# Reading a nanobody interface on a DNA polymerase V subunit

The surface under this binder is a mixed one: strands and loops bring together greasy side chains, prolines, an asparagine, arginines and a run of acids. What should a binder place against each part? The target is the translesion error-prone DNA polymerase V autoproteolytic subunit from Pseudomonadota, and the binder is a nanobody, a single antibody domain that grips with three loops. Whether each change strengthens, weakens or preserves binding is a computed judgement, and the structures are computed too; nothing here is measured. Residues are numbered sequentially along each chain.

Target sequence: MLARHIPDPPTLIGPIGVFTARSLPMLAMRAACGFPSPAEDFFREDDRLDLNEKLIANPPATFFAWADCGGSMVDYGIHDGDLLIVDRSINPRPGHTVLVLWEGGYTVKRLAVHANRFILLASKGHPAIVVPDDIELDVWGVVRSNVHFHV

Starting nanobody: QVQLVESGGGLVQTGGSLRLSCAASGRTSSINAMGWFRQAPGKEREFVSSINLITGKTFYANSVKGRFTISRDNAKNTVYLQMNSLKAEDTAVYYCAASRRLTIGLRSEEGYDYWGQGTQVTVSS

Computed backbone of the complex, before any changes:
């Protein structure tokens, strides 16, 4: 009989360090996905973006992880190989996507409440988990955002 | 970082009622549950009641079921314990407690991170 393997915690890409601001141009218009949009001046001094500022609300509490969910979170916009931006300072609430320890393994789920119980939701084809009243839900952090790479 | 202040204790006759209040202040956004414990002289502190602030579910020790009701003010971080049909064995110091854990039915002291100073309830015949 094989003992149940307890997977390691999520692999951190690196520590939160000193960030160098990189102010990069932002398009002044929104891109249309069906009809062509008129081209305008793409660059203005007040249309700038720093990704660290955009993506990292609390640097000491922010961690990065690679998603390896086996397709279980695709309905929530998370695919394998995505970079997850996880904030450990956010108190988990219903509607949050969470990195949670469940039955000895870390997994990504959507936290919900139904009939006075916590429910851990996944995409269609993956069963929801009903959390018993006496079980501590051990949320490691809230997934604040993710980056999906197309190239 | 969270402070809990109890009020409403006092002296009451058997069969009487009291309402305890517990106001939470400070970094209250991290609190997921609040509860009441009590300690009679010479005894260990015991669970009385709890409420999960996310789900609203309530729990009671068997010794107080039907007599005590825990509730909260949704606009404030305040919980109440309505104690009816009081008995001599309800005499104790009542402590408010708060937890950061996401456990719905939190009954043990180990699960509570913040504690008030307590308020005395004395039930006399």
């Amino acid at each position: 009989m094989l003992a149940r393997h307890i997977p390691d915690p999520p692999t951190l890409i690196g520590p939160i360090g000193v960030f160098t601001a990189r102010s990069l141009p932002m398009l002044a218009m929104r891109a249309a996905c069906g009809f062509p949009s008129p081209a305008e001046d793409f660059f203005r001094e007040d249309d700038r973006l720093d990704l660290n500022e955009k993506l990292i609300a609390n640097p000491p509490a922010t961690f990065f992880a690679w998603a390896d969910c086996g397709g279980s979170m695709v309905d929530y916009g998370i695919h394998d190989g995505d970079l997850l931006i996880v904030d450990r300072s956010i108190n988990p609430r219903p509607g949050h996507t969470v990195l949670v320890l469940w039955e000895g393994g870390y997994t990504v789920k959507r936290l919900a409440v139904h009939a006075n119980r916590f429910i851990l939701l996944a995409s269609k084809g993956h069963p929801a988990i009903v959390v018993p009243d006496d079980i501590e839900l051990d949320v490691w952090g809230v997934v604040r955002s993710n980056v999906h790479f197309h190239v | 970082q969270v402070q809990l202040v109890e009020s409403g204790g006092g002296l009451v006759q058997t069969g009487g009622s009291l309402r305890l209040s517990c106001a939470a202040s400070g970094r209250t956004s991290s609190i997921n549950a609040m509860g009441w414990f009590r300690q009679a002289p010479g005894k260990e502190r015991e669970f009385v009641s709890s409420i999960n602030l996310i789900t609203g579910k309530t729990f009671y020790a068997n010794s107080v079921k039907g007599r005590f009701t825990i509730s909260r003010d949704n606009a404030k971080n305040t919980v109440y314990l309505q104690m009816n049909s009081l008995k001599a064995e309800d005499t104790a110091v009542y402590y408010c407690a708060a937890s950061r854990r996401l456990t719905i039915g939190l009954r043990s002291e180990e699960g509570y991170d913040y504690w008030g100073q307590g308020t005395q309830v004395t039930v006399s015949s």

The starting design is the first template. A change that is expected to help joins the template; otherwise the template stays as it is.

## 1. Lysine 57 to tryptophan, with threonine 103 to tryptophan

Binder Lys57, in the second loop, forms a salt bridge with target Asp133 and packs on Asn116, with target Arg117 close by. Binder Thr103, in the third loop, packs on target Asp134 and Glu136. Could two broad aromatic rings do these jobs better?

Result: the pair is expected to hurt, and the template stands. The model finds no reliable placement for the variant, so there are no new contacts to read. A likely reason is that tryptophan carries no charge to answer Asp133, though the two changes cannot be separated.

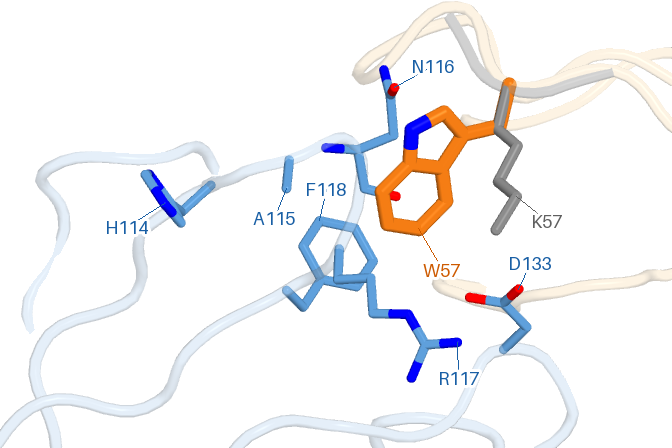
Lysine 57 to tryptophan, laid onto the earlier design's pose, with target residues Asn116, Arg117 and Asp133 among those drawn; old side chain gray, new one orange, target blue. Dashes in these pictures mark polar contacts in a single prediction; some don't hold up in repeat predictions, and the text doesn't count them.

## 2. Isoleucine 54 to arginine

Binder Ile54, in the second loop, rests on target Pro94 and Phe118. What happens when this greasy side chain becomes long and charged?

Result: this change is expected to hurt, so isoleucine stays. No dependable pose emerges for Arg54. Probably a charged group is poorly suited to a spot where the old residue met a proline and a phenylalanine.

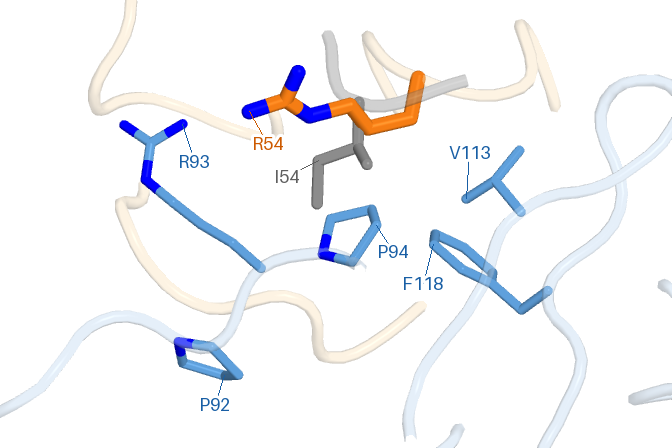
Isoleucine 54 to arginine, with target residues Pro94 and Phe118 among those drawn.

## 3. Leucine 102 to serine

Binder Leu102, in the third loop, sits among target Pro92, Phe118, Leu137 and Val139. Does it matter if a small polar residue takes its place?

Result: binding is expected to suffer, and the template keeps leucine. The variant has no trustworthy pose. Serine is smaller and more polar, so it likely gives up much of leucine's nonpolar contact.

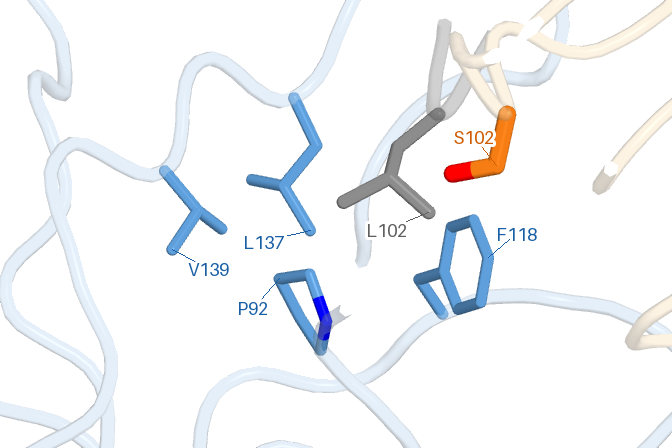
Leucine 102 to serine, laid onto the earlier design's pose, with target residues Pro92, Phe118, Leu137 and Val139.

## 4. Lysine 57 to aspartate, with leucine 102 to aspartate

Two positions return together. In the template, binder Lys57 pairs with target Asp133, while binder Leu102 fills the nonpolar site around target Phe118 and Leu137. How would an acid fare at each?

Result: together, these changes are expected to hurt; neither is kept. Again the model settles on no clear pose. Aspartate 57 would set a negative charge near Asp133, and aspartate 102 would put one among greasy side chains. Either could be costly, and this trial cannot say which matters more.

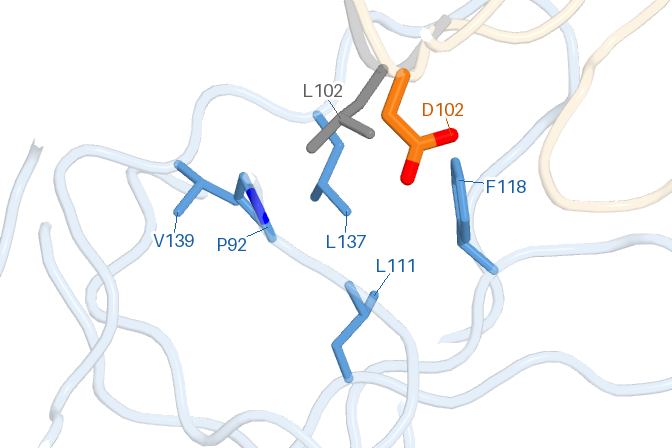
Leucine 102 to aspartate, laid onto the earlier design's pose, with target residues Pro92, Leu111, Phe118, Leu137 and Val139.

## 5. Isoleucine 31 to aspartate

Binder Ile31, in the first loop, makes only slight contact with target Arg93. Would a negative charge near that arginine be an improvement?

Result: no, the change is expected to hurt, and isoleucine 31 remains. The variant's placement is uncertain. Simple charge pairing would have favored aspartate here, so the contacts do not explain the outcome.

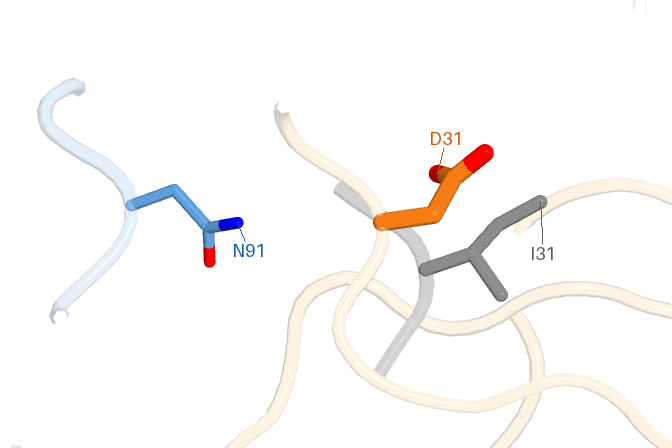
Isoleucine 31 to aspartate, with target residue Asn91.

## 6. Serine 29 to asparagine, with threonine 103 to valine

Binder Ser29, in the first loop, uses its backbone to hydrogen-bond with target Asn91 and Arg93. Binder Thr103 packs on target Asp134 and Glu136. What do a larger polar residue at 29 and a nonpolar one at 103 bring?

Result: the pair is expected to help, and both changes enter the template. Asn29 keeps a backbone hydrogen bond to Arg93, while Val103 packs on Asp134, Glu136 and now Ile135. Valine's nonpolar side chain may suit Ile135, but the gain belongs to the pair, not to either change alone.

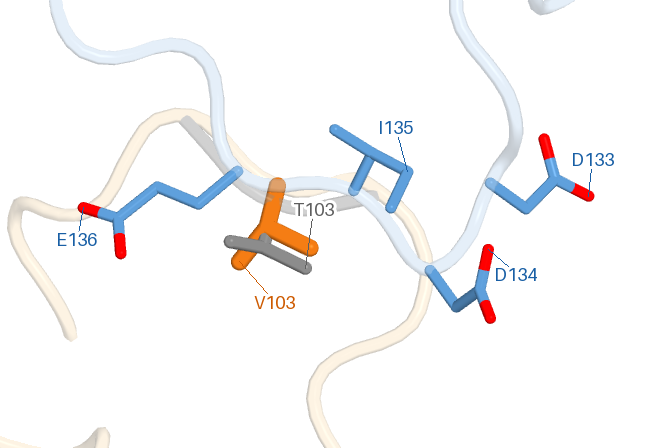
Threonine 103 to valine, with target residues Asp133, Asp134, Ile135 and Glu136.

## 7. Asparagine 32 to tryptophan, with lysine 57 to tyrosine

In the new template, binder Asn32 hydrogen-bonds with target Arg93, and binder Lys57 packs on target Asn116 and Asp133 while keeping its salt bridge to the latter. Can aromatic residues take over both places?

Result: the combination is expected to hurt badly, so the template is unchanged. No firm pose is found. Tyrosine 57 cannot supply lysine's positive charge, which may be part of the loss; tryptophan 32 cannot be judged separately.

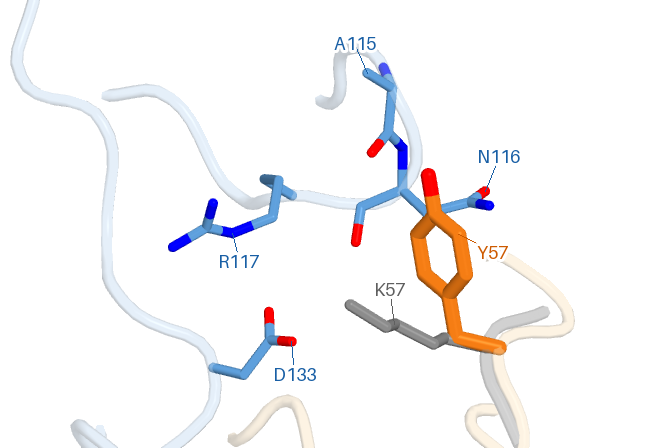
Lysine 57 to tyrosine, laid onto the earlier design's pose, with target residues Ala115, Asn116, Arg117 and Asp133.

## 8. Lysine 57 to arginine, with arginine 101 to tryptophan

Here position 57 keeps its positive charge while position 101 loses one. Binder Lys57 bridges to target Asp133; binder Arg101, in the third loop, packs on target Glu136 and forms a salt bridge with it. Which feature matters to the outcome?

Result: a large loss is what these changes are expected to bring; they hurt, and neither carries forward. The variant has no confident placement. Losing the charge that faces Glu136 is a plausible cause, but the trial alone does not isolate it.

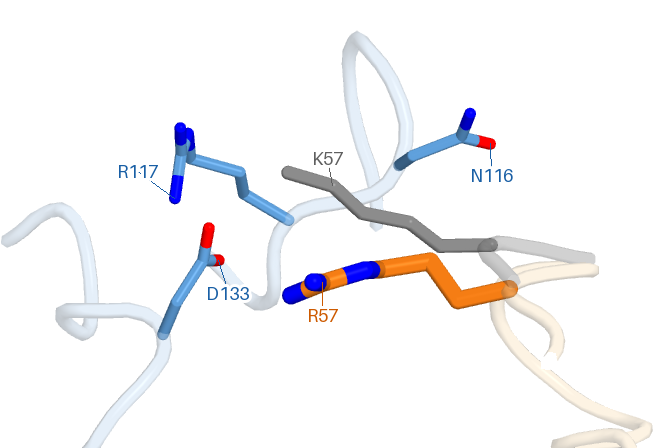
Lysine 57 to arginine, with target residues Asn116, Arg117 and Asp133.

## 9. Isoleucine 104 to methionine

Binder Ile104, in the third loop, packs on target Arg117, Phe118 and Asp133, and its backbone pairs with that of Asp133. Methionine is also nonpolar, but unbranched and more flexible. Is that difference enough to matter?

Result: it is expected to help greatly, and Met104 joins the template. Its own listed contacts are the same as isoleucine's. Nearby, Lys57 gains a hydrogen bond to the backbone of Asn116 but no longer packs on Asp133, and binder Thr55 loses its packing on Asn116 and Phe118. These mixed shifts do not account for so large a gain.

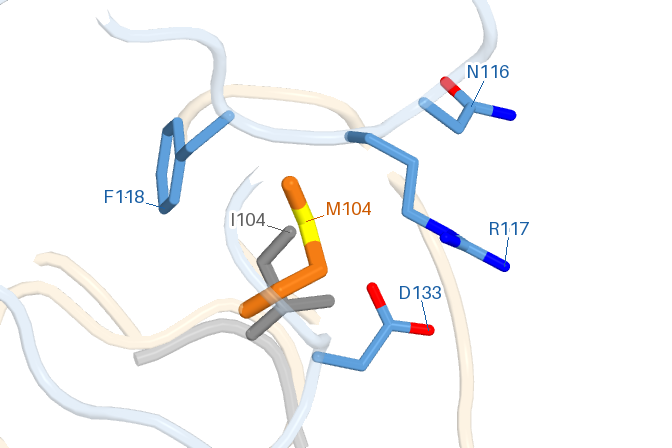
Isoleucine 104 to methionine, with target residues Asn116, Arg117, Phe118 and Asp133.

## 10. Arginine 101 to alanine

Binder Arg101 still packs on target Glu136 and holds a salt bridge with it. What if the side chain is cut back to a single methyl group, with nothing else altered?

Result: this single change is expected to hurt badly, and arginine stays. There is no reliable pose for the variant. Alanine has neither the length nor the charge to replace the contact with Glu136, which is the likely reason.

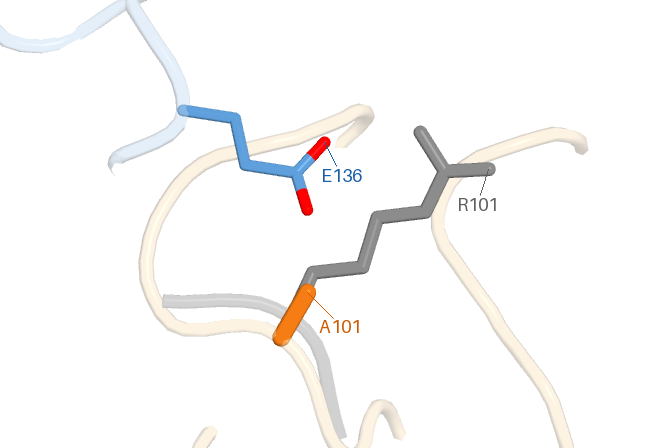
Arginine 101 to alanine, laid onto the earlier design's pose, with target residue Glu136.

## 11. Lysine 57 to glutamate

Binder Lys57 now packs on target Asn116, hydrogen-bonds to its backbone and bridges to Asp133, though it lies near the like-charged Arg117. Would a negative residue, friendlier to Arg117, be preferable?

Result: far from it; the change is expected to hurt badly, and lysine remains. Glu57 still packs on Asn116 and hydrogen-bonds with it, but the salt bridge from position 57 to Asp133 is gone. Binder Arg107 picks up a salt bridge to Asp133, and Met104 packs on Asn116, yet these gains do not rescue the prediction. The most likely problem is a negative charge placed near Asp133.

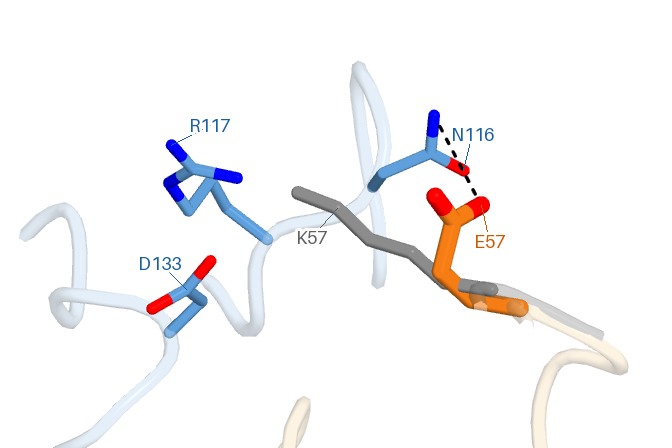
Lysine 57 to glutamate, with target residues Asn116, Arg117 and Asp133.

## 12. Asparagine 32 to tyrosine

Binder Asn32, in the first loop, hydrogen-bonds with target Asn91 and Arg93. Tyrosine offers a ring and a hydroxyl group, but would have to give up those bonds. Is the exchange worthwhile?

Result: it is expected to help, and Tyr32 enters the template. The new side chain packs on target Pro92 and hydrogen-bonds to its backbone. Aromatic rings often pack well against proline, which may outweigh the lost bonds.

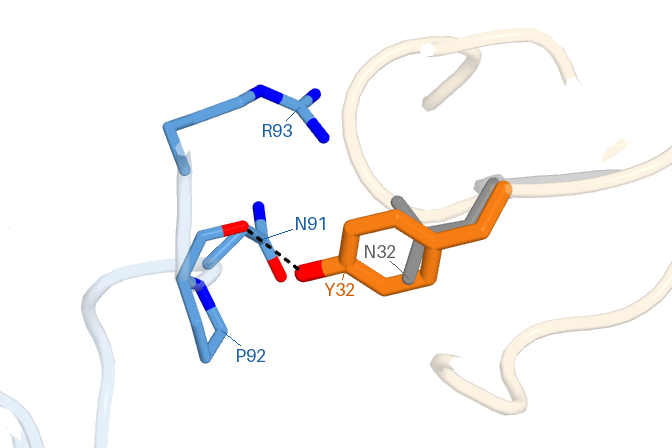
Asparagine 32 to tyrosine, with target residues Asn91, Pro92 and Arg93.

## 13. Asparagine 29 to aspartate, with threonine 55 to valine

Binder Asn29 makes backbone hydrogen bonds to target Asn91 and Arg93. Binder Thr55, in the second loop, packs on target Val113. Does adding charge at one position and removing polarity at the other shift the balance?

Result: neither help nor hurt is expected; binding stays about level, and the template is kept. Asp29 retains the backbone bonds and adds a hydrogen bond with Asn91, while Val55 packs on Val113 and Asn116. The extra contacts bring no clear predicted benefit.

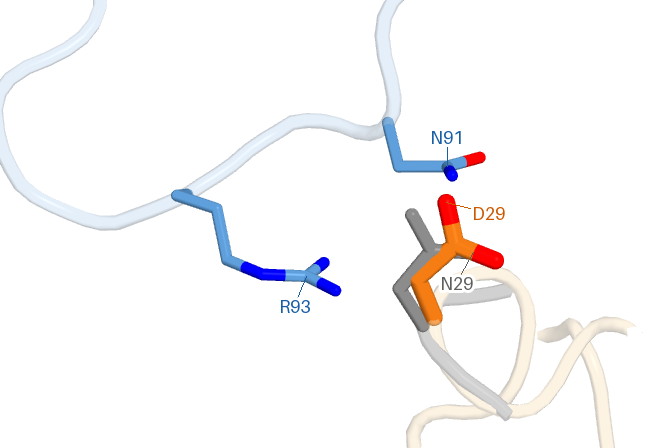
Asparagine 29 to aspartate, with target residues Asn91 and Arg93.

## 14. Tyrosine 32 to lysine, with leucine 102 to tyrosine

Binder Tyr32 packs on target Pro92 and hydrogen-bonds to its backbone. Binder Leu102 now packs on target Phe118 and Leu137, with a backbone-to-backbone hydrogen bond to the latter. Can a charge replace the first ring, and a ring replace the leucine?

Result: the two changes are expected to hurt badly, and both are set aside. The model offers no secure pose. Lysine lacks the aromatic ring that met Pro92, and tyrosine is bulkier than leucine; either may contribute.

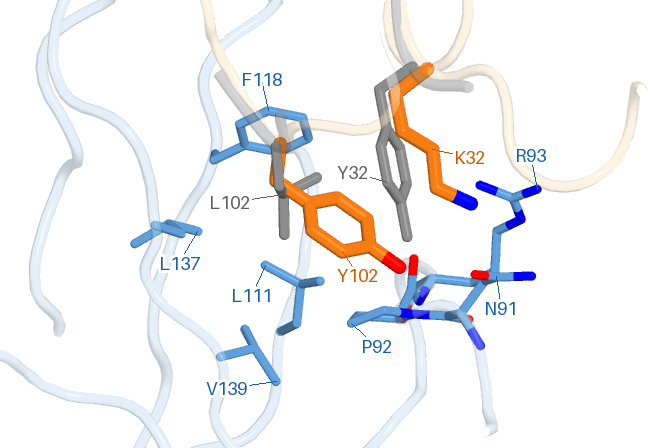
Tyrosine 32 to lysine and leucine 102 to tyrosine, laid onto the earlier design's pose, with target residues including Pro92, Phe118 and Leu137.

## 15. Asparagine 29 to aspartate, with lysine 57 to arginine

Binder Asn29 again offers its backbone to target Asn91 and Arg93, and binder Lys57 bridges to Asp133 while packing on Asn116. If position 57 stays positive, does the choice between lysine and arginine matter?

Result: little difference is expected, neither help nor hurt, so the template remains. Asp29 keeps the backbone bonds. Arg57 keeps the salt bridge and the packing, and hydrogen-bonds to the backbone of Asn116. Preserved charge is a reasonable explanation for the level result.

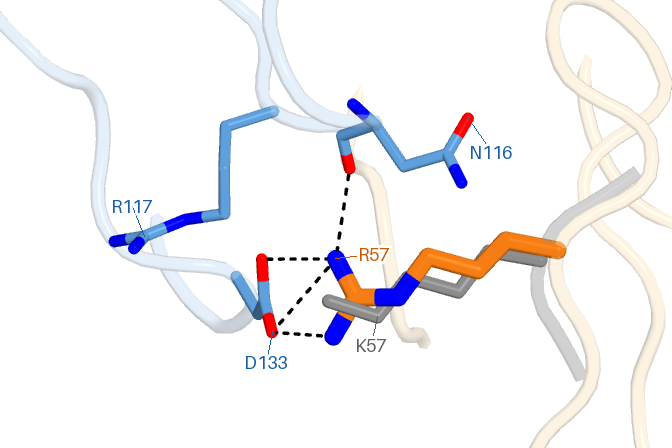
Lysine 57 to arginine, with target residues Asn116, Arg117 and Asp133.

## 16. Threonine 55 to valine, with lysine 57 to arginine

Binder Thr55 packs on target Val113; beside it, Lys57 serves Asn116 and Asp133. What if both conservative changes are made at once?

Result: binding is expected to hold steady, with no clear help or hurt, and the template is not replaced. Val55 packs on Val113 and Asn116, while Arg57 keeps the salt bridge to Asp133 and adds a bond to the backbone of Asn116. Similar chemistry at both positions probably explains the similar prediction.

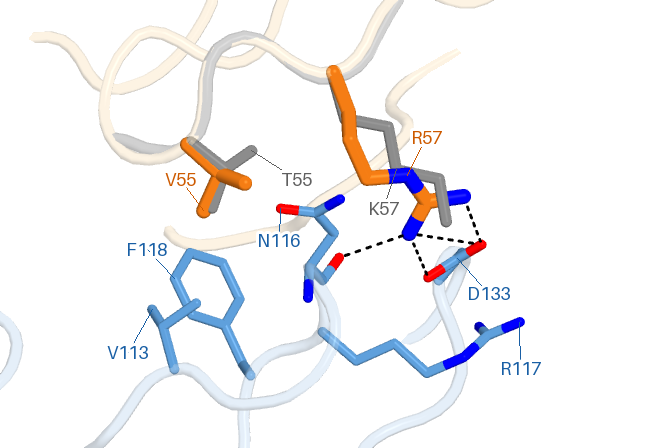
Lysine 57 to arginine and threonine 55 to valine, with target residues Val113, Asn116, Arg117, Phe118 and Asp133.

## What this target wants from a binder

The best design overall is the template set in trial 12. It carries asparagine 29, tyrosine 32, valine 103 and methionine 104, and is expected to bind far better than the starting design.

Final nanobody: QVQLVESGGGLVQTGGSLRLSCAASGRTNSIYAMGWFRQAPGKEREFVSSINLITGKTFYANSVKGRFTISRDNAKNTVYLQMNSLKAEDTAVYYCAASRRLVMGLRSEEGYDYWGQGTQVTVSS

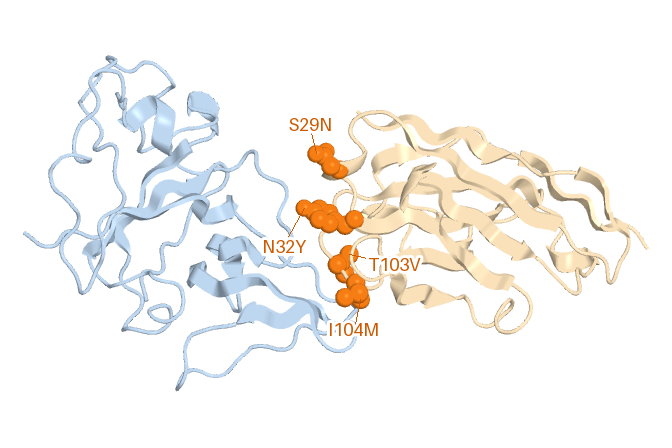
The whole final complex, target pale blue and binder pale orange, with the side chains that differ from the start as orange spheres.

What do the predictions favor? First, positive charge facing the target's acids. Arginine 101 answers Glu136, and cutting it to alanine is costly. Position 57 wants lysine or arginine near Asp133; glutamate alone hurts badly, and the other uncharged or acidic choices fail in company with second changes.

Second, nonpolar side chains in the greasy area around Phe118. Leucine suits position 102, where serine alone hurts; isoleucine suits 54, where arginine hurts; methionine is favored over isoleucine at 104, for reasons the contacts leave open.

Third, a tyrosine at 32 to meet Pro92. Tryptophan and lysine there appear only in failing pairs, so their own effects are uncertain. Isoleucine 31 is best not made aspartate, despite its slight contact.

Finally, some positions look tolerant. Asparagine or aspartate at 29, and threonine or valine at 55, give similar predictions in the pairs tried. Valine 103 comes with a favorable pair, but its separate value is unknown. Above all, the predictions advise against acids near Asp133 and polar or charged groups in the greasy area.